# Reshaping a nanobody's loops against a YcfA family protein

The starting design is a 124-residue nanobody whose three binding loops, CDR1, CDR2 and CDR3, gather around one helix of a YcfA family protein.

Target: MPAWKAIKWRELVIFLKEAGFEGPYSGGKHQYLVKGELKLTIPNPHEADISIGLLSKILKQAHISRDEWEKL

Starting nanobody: QVQLQESGGGLVQAGGSLKLSCTASGLTDFIIRMGWFRQIARKKREFVASIHTIRRTTNYLDSVKGRFIISRDDAKNTLYLQMNSLKPEDTAVYYCAALVSARRSLVGGEADYWGQGTQVTVSS

The two are predicted to dock like this:
Amino acid sequence: MPAWKAIKWRELVIFLKEAGFEGPYSGGKHQYLVKGELKLTIPNPHEADISIGLLSKILKQAHISRDEWEKL
Amino acid sequence: QVQLQESGGGLVQAGGSLKLSCTASGLTDFIIRMGWFRQIARKKREFVASIHTIRRTTNYLDSVKGRFIISRDDAKNTLYLQMNSLKPEDTAVYYCAALVSARRSLVGGEADYWGQGTQVTVSS
Repeated sequence: MPAWKAIKWRELVIFLKEAGFEGPYSGGKHQYLVKGELKLTIPNPHEADISIGLLSKILKQAHISRDEWEKL
Repeated sequence: QVQLQESGGGLVQAGGSLKLSCTASGLTDFIIRMGWFRQIARKKREFVASIHTIRRTTNYLDSVKGRFIISRDDAKNTLYLQMNSLKPEDTAVYYCAALVSARRSLVGGEADYWGQGTQVTVSS
């Protein structure tokens, strides 16, 4: 299960895909995932963890609650 | 855009062990699950074992539980199957499989990518 803490970029993408998103796609400076009409901007791949603060912002934009995230 | 290459098959006596390897190359960052299937002569291909690349949760065919161990080395993009206490019934071509799709299931017999297979023969 994904944890509510800093995570790797690959882990973020895999769990978002399991939540129904497709991608990632390149949009220039940013990458994004898509679910229906929703276009979700995510950071480009890097070795540094995605902070819990950034994770929280991404999941809010994705309309994924903490409970839903932890049950993935 | 993912290539899978198996190795480690061969001839072994009943009760023996083999370790299969499967190296993934190409766009491997998005592989969600990997697994092993086998095809016994004149039978359809059957699921053997699977592993989630992040959660590390595993599933096994009932007849291999306790004898086979699936594992993965993330740094090498390599999947393993340690096969112990081998029986003549385990004789088959073993295939590596990978899923990049979240909606498909290895346990259900589905895969996005397949390897070419490696022969395992267990003699009496």

Numbering runs sequentially along each chain, without an antibody scheme. CDR1 and CDR2 hydrogen-bond to the target's Arg10 and cover its Ile14 and Phe15, while all three loops reach its Glu18. Every structure and outcome here comes from computation, with nothing measured at the bench.

## R33M, R55L and A102N

Q: The nanobody's Arg33 (CDR1) and Arg55 (CDR2) form salt bridges to the target's Glu18, which Ala102 (CDR3) also touches. What if they become methionine, leucine and asparagine?

A: The modelled interface deteriorates, and no reliable pose emerges. Removing both positive partners of the glutamate may hurt, but the replacements' effects cannot be separated.

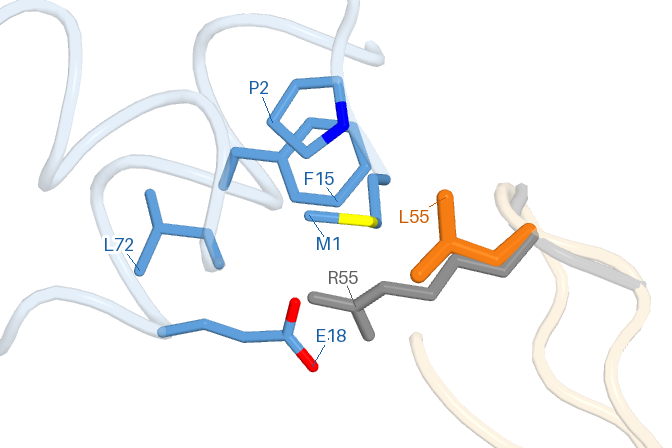
R55L overlaid on the earlier pose near target Phe15, Glu18 and Leu72, with the old side chain gray, the new one orange and target residues blue. Here and below, any dashes link polar atoms that lie close in one sampled model; the text goes by what most predictions agree on, which may be fewer bonds.

## I31N, V100P and A102S

Q: The backbones of Ile31 (CDR1) and Val100 (CDR3) hydrogen-bond to the target's Arg10 and Lys17, respectively. How do replacements at both fare alongside serine at 102?

A: Again the modelled interface deteriorates, leaving the placement uncertain. Proline restricts the backbone and could disturb CDR3, though any of the three might be responsible.

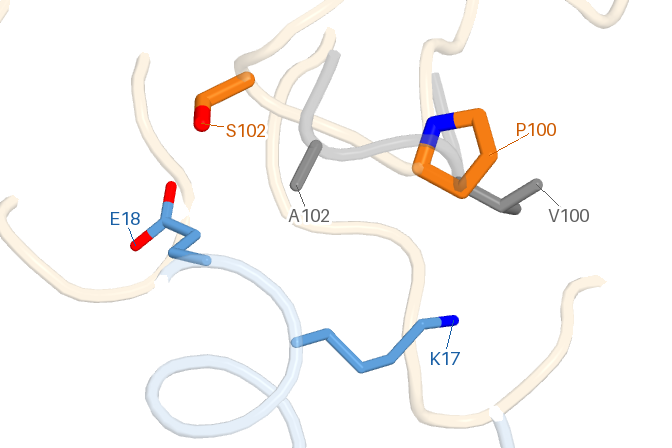
A102S and V100P overlaid on the earlier pose beside target Lys17 and Glu18.

## T53R, R55T and A102G

Q: CDR2's Thr53 hydrogen-bonds to the target's Arg10. Besides its salt bridge, Arg55 touches the target's Phe15 and bonds to its Leu72 backbone. What follows from replacing both and trimming Ala102 to glycine?

A: The modelled interface holds about level, so the starting design remains the current lead. Arg53 brings like charge near the target's Arg10, which loses its bonds to CDR1. Thr55 keeps only the Phe15 contact, and Gly102 hardly reaches the target. New packing by the nanobody's Phe30 and His52 may compensate.

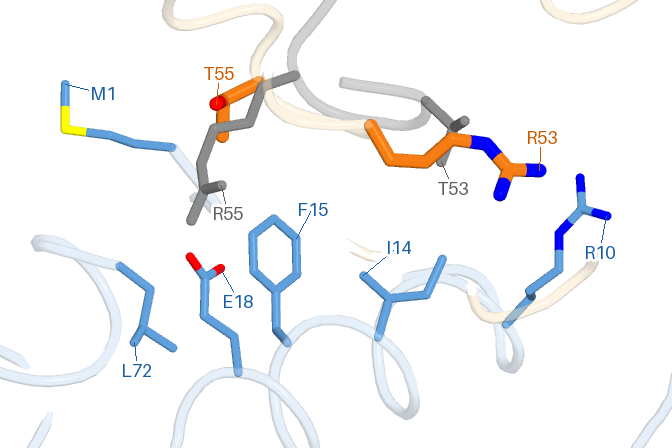
R55T and T53R with target Arg10, Phe15, Glu18 and Leu72.

## A102S

Q: Ala102 rests against the target's Glu18. What does serine do on its own?

A: The modelled interface deteriorates, with no dependable pose. The added hydroxyl may be awkward to accommodate here, and could account for part of the loss in the earlier design containing it.

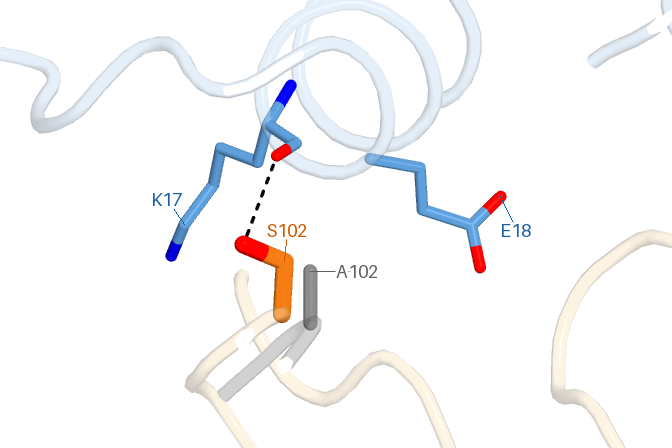
A102S beside target Lys17 and Glu18.

## T28S and F30G

Q: In CDR1, Thr28 grazes the target's Arg10, while Phe30 lies against its Trp9, Val13 and Pro24. What happens when both shrink?

A: The modelled interface improves greatly, making this the current lead. Ser28 and Gly30 only brush the target, but the nanobody's Asp29 now packs against Trp9, and its Ile54 against Arg10. Losing the ring and gaining glycine's flexibility may let CDR1 settle better.

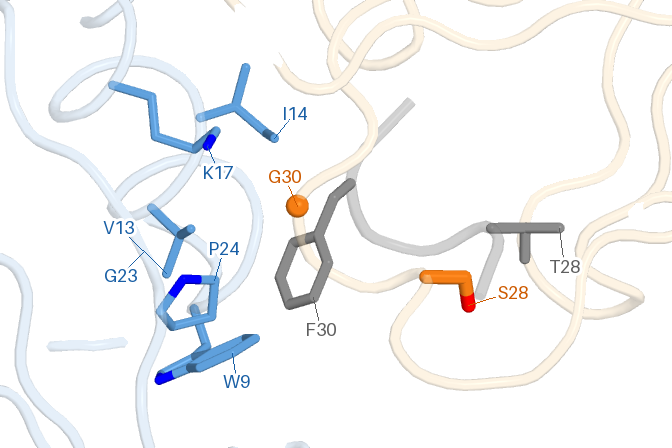
F30G and T28S with target Trp9, Val13 and Pro24.

## S28L, D29N and G30D

Q: Asp29 contacts the target's Trp9 and bonds through its backbone to Arg10, flanked by the lightly touching Ser28 and Gly30. What if all three change?

A: The modelled interface deteriorates sharply, and the pose becomes unreliable. Moving the negative charge or giving up glycine could unsettle the loop.

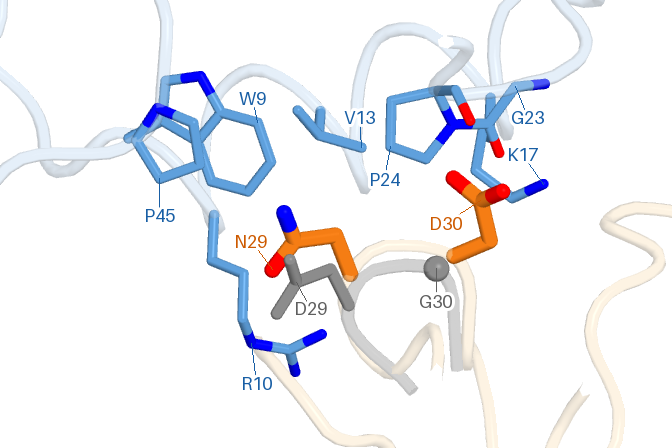
D29N and G30D overlaid on the earlier pose near target Trp9, Arg10 and Val13.

## I54V and R55I

Q: CDR2's Ile54 covers the target's Arg10, Glu11, Ile14 and Phe15, while Arg55 reaches its Phe15, Glu18 and Leu72. How do valine and isoleucine compare?

A: A large deterioration of the modelled interface follows, without a trustworthy pose. Isoleucine cannot supply arginine's polar bonds, a possible cause, although an earlier combination tolerated threonine at 55.

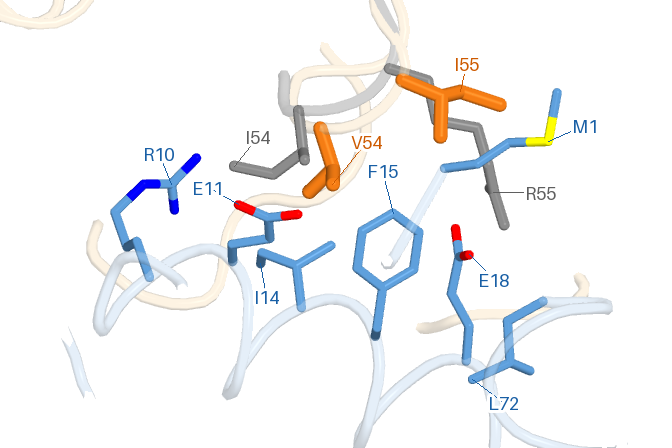
R55I and I54V overlaid on the earlier pose near target Ile14, Phe15 and Glu18.

## I54V

Q: What if Ile54, on that same patch of helix, loses one carbon while Arg55 stays?

A: The modelled interface improves, and this becomes the current lead. Val54 gives up the target's Arg10 but retains Glu11, Ile14 and Phe15, perhaps fitting more comfortably. This points to R55I as the problem in the preceding design.

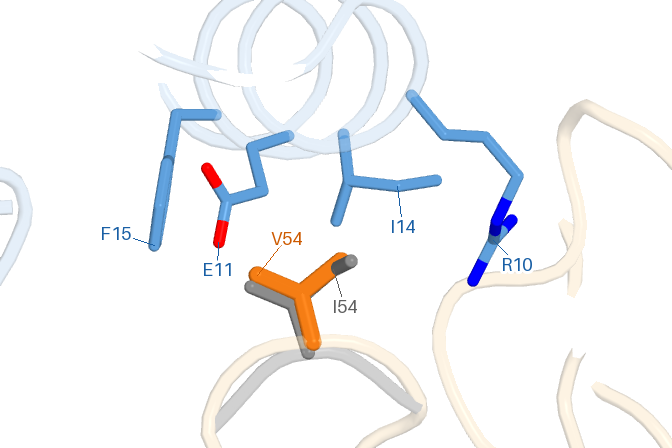
I54V with target Arg10, Glu11, Ile14 and Phe15.

## G30F and R104K

Q: Gly30 skims the target's Ile14, Lys17, Gly23 and Pro24, and CDR3's Arg104 has no lasting contact. What do phenylalanine and lysine bring?

A: The modelled interface deteriorates markedly. Phe30 regains its old contacts, but Asp29 stops packing against the target's Trp9. The ring is the likelier cause, since Lys104 also stays off the target.

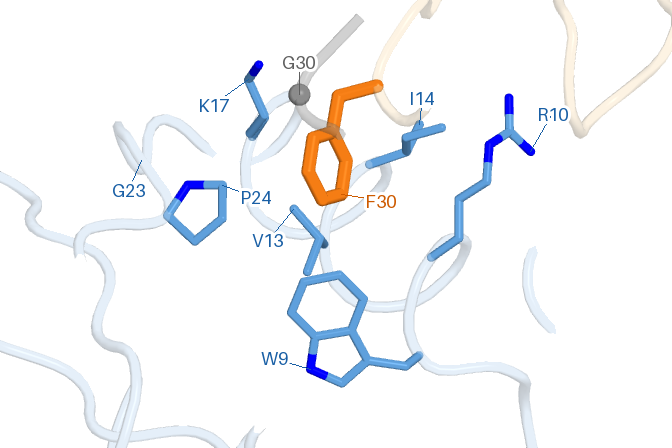
G30F with target Trp9, Val13 and Pro24.

## A102I

Q: Ala102 now only grazes the target's Lys17 and Glu18. How does isoleucine fare there?

A: The result is a steep deterioration in the modelled interface, even though Ile102 packs against Glu18. As with serine, outgrowing alanine is costly, suggesting limited room.

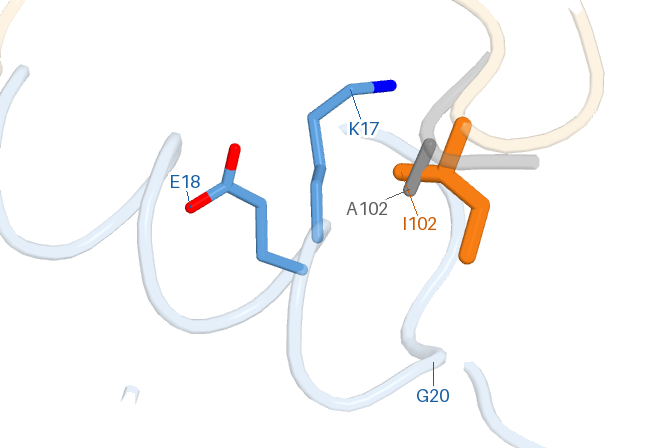
A102I beside target Lys17 and Glu18.

## T53P

Q: What happens when Thr53, hydrogen-bonded to the target's Arg10, becomes proline?

A: The modelled interface deteriorates substantially. Pro53 trades that bond for packing against the target's Ile14. The earlier combination with Arg53 lost the bond without a net penalty, so proline's rigidity may also matter.

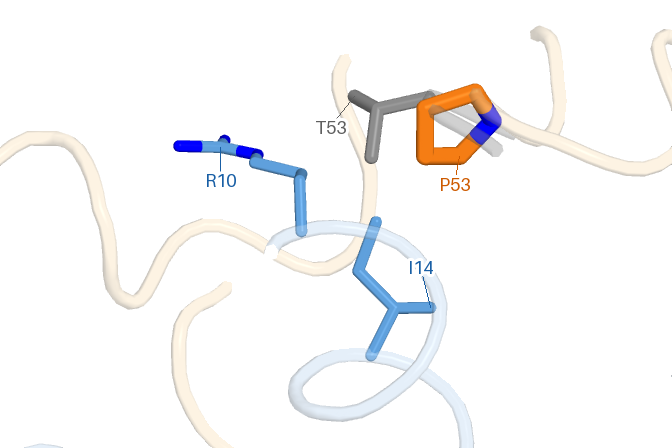
T53P with target Arg10 and Ile14.

## S28T, R33Y and S101N

Q: Ser28 brushes the target's Arg10, Arg33 now scarcely reaches its Glu18, and CDR3's Ser101 makes no persistent contact. What comes of replacing all three?

A: The modelled interface improves, and all three carry forward into the current lead. None makes a firm contact, but the nanobody's Arg103 gains a salt bridge to the target's Glu22. The benefit may be indirect, through loop shape, and cannot be assigned to one replacement.

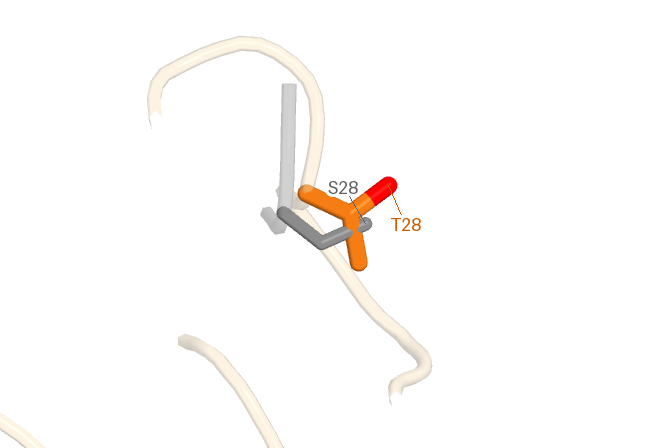
S28T, with no target residue close enough to draw.

## I32W

Q: CDR1's Ile32 nestles against the target's Ile14 and Lys17. What does tryptophan do here?

A: The modelled interface deteriorates severely, and no convincing pose remains. The double ring is probably too bulky for this spot on the helix.

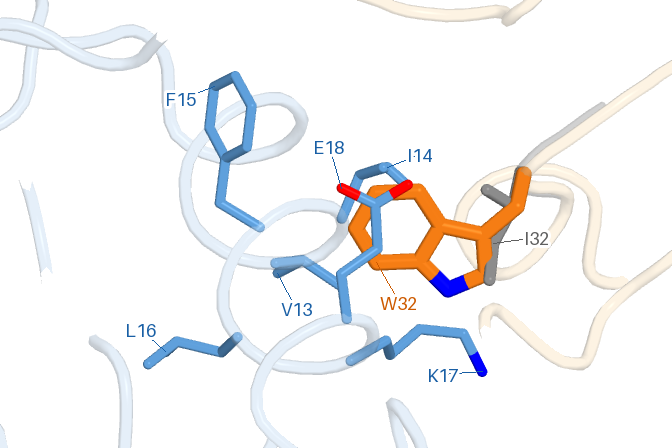
I32W overlaid on the earlier pose near target Ile14 and Lys17.

## V100L and N101R

Q: Val100's backbone bonds to the target's Lys17, while Asn101 has no consistent partner. How do leucine and arginine perform?

A: The modelled interface suffers a large deterioration, with the placement unresolved. Extra bulk, or positive charge near the lysine, could be responsible.

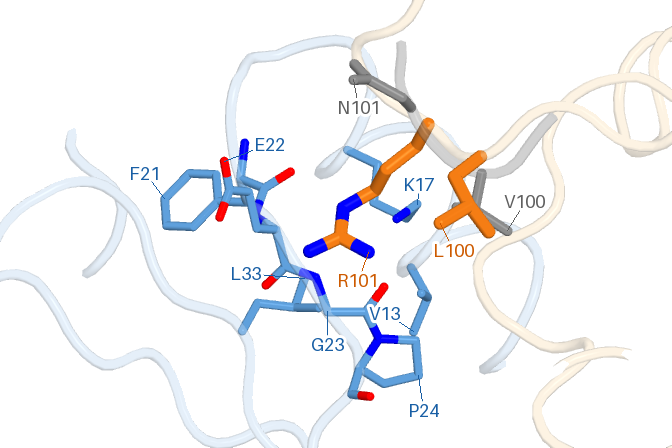
N101R and V100L overlaid on the earlier pose near target Lys17 and Glu22.

## I31E, V54W and R55L

Q: Ile31's backbone bonds to the target's Arg10, Val54 covers its Glu11, Ile14 and Phe15, and Arg55 pairs with its Glu18. What if all three are replaced?

A: The modelled interface deteriorates heavily and yields no credible pose. Tryptophan may crowd a site where valine outdid isoleucine, though the other replacements could also contribute.

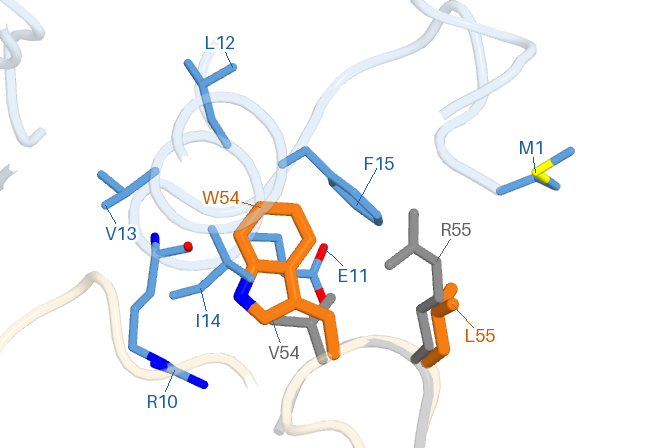
V54W and R55L overlaid on the earlier pose near target Glu11, Ile14 and Phe15.

## G30F and G108R

Q: Gly30 still touches the target only lightly, and CDR3's Gly108 makes no stable contact. What about phenylalanine and arginine?

A: The modelled interface deteriorates greatly. Arg108 finds no steady partner, and Phe30 returns to its old patch. Asp29 loses its packing on the target's Trp9, and Ile32 its packing on Lys17. Two large losses sharing G30F suggest the ring displaces useful contacts.

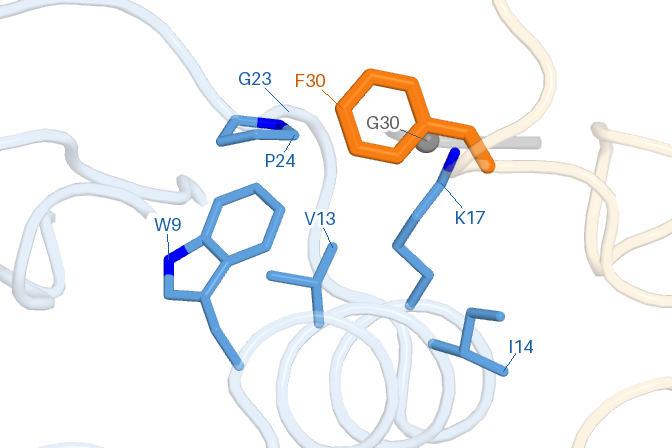
G30F with target Trp9, Val13 and Pro24.

## What this target wants

The best design carries F30G, R33Y, I54V and S101N, with position 28 back at threonine. Its modelled interface is confidently placed and greatly improved over the start.

Final nanobody: QVQLQESGGGLVQAGGSLKLSCTASGLTDGIIYMGWFRQIARKKREFVASIHTVRRTTNYLDSVKGRFIISRDDAKNTLYLQMNSLKPEDTAVYYCAALVNARRSLVGGEADYWGQGTQVTVSS

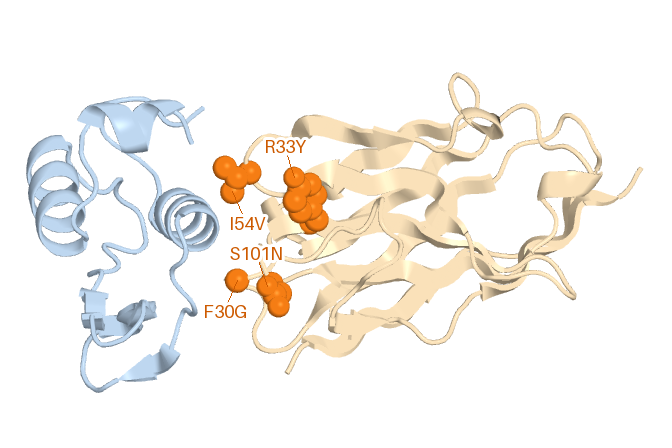
The final complex, with the target pale blue, the nanobody pale orange and side chains that differ from the start as orange spheres.

The predictions favor compact hydrophobic side chains against the target's helix: Ile32 on Ile14 and Lys17, and Val54 on Glu11, Ile14 and Phe15. Polar contacts surround them. The nanobody's Asp29, Ile31 and Thr53 bond to Arg10, its Val100 backbone to Lys17, its His52 and Arg55 to Glu18, and its Arg103 to Glu22.

They also favor keeping nanobody positions 30 and 102 small, with glycine and alanine. The choices to avoid are tryptophan at 32, proline at 53, serine or isoleucine at 102, and probably phenylalanine at 30 or a hydrophobic substitute for Arg55.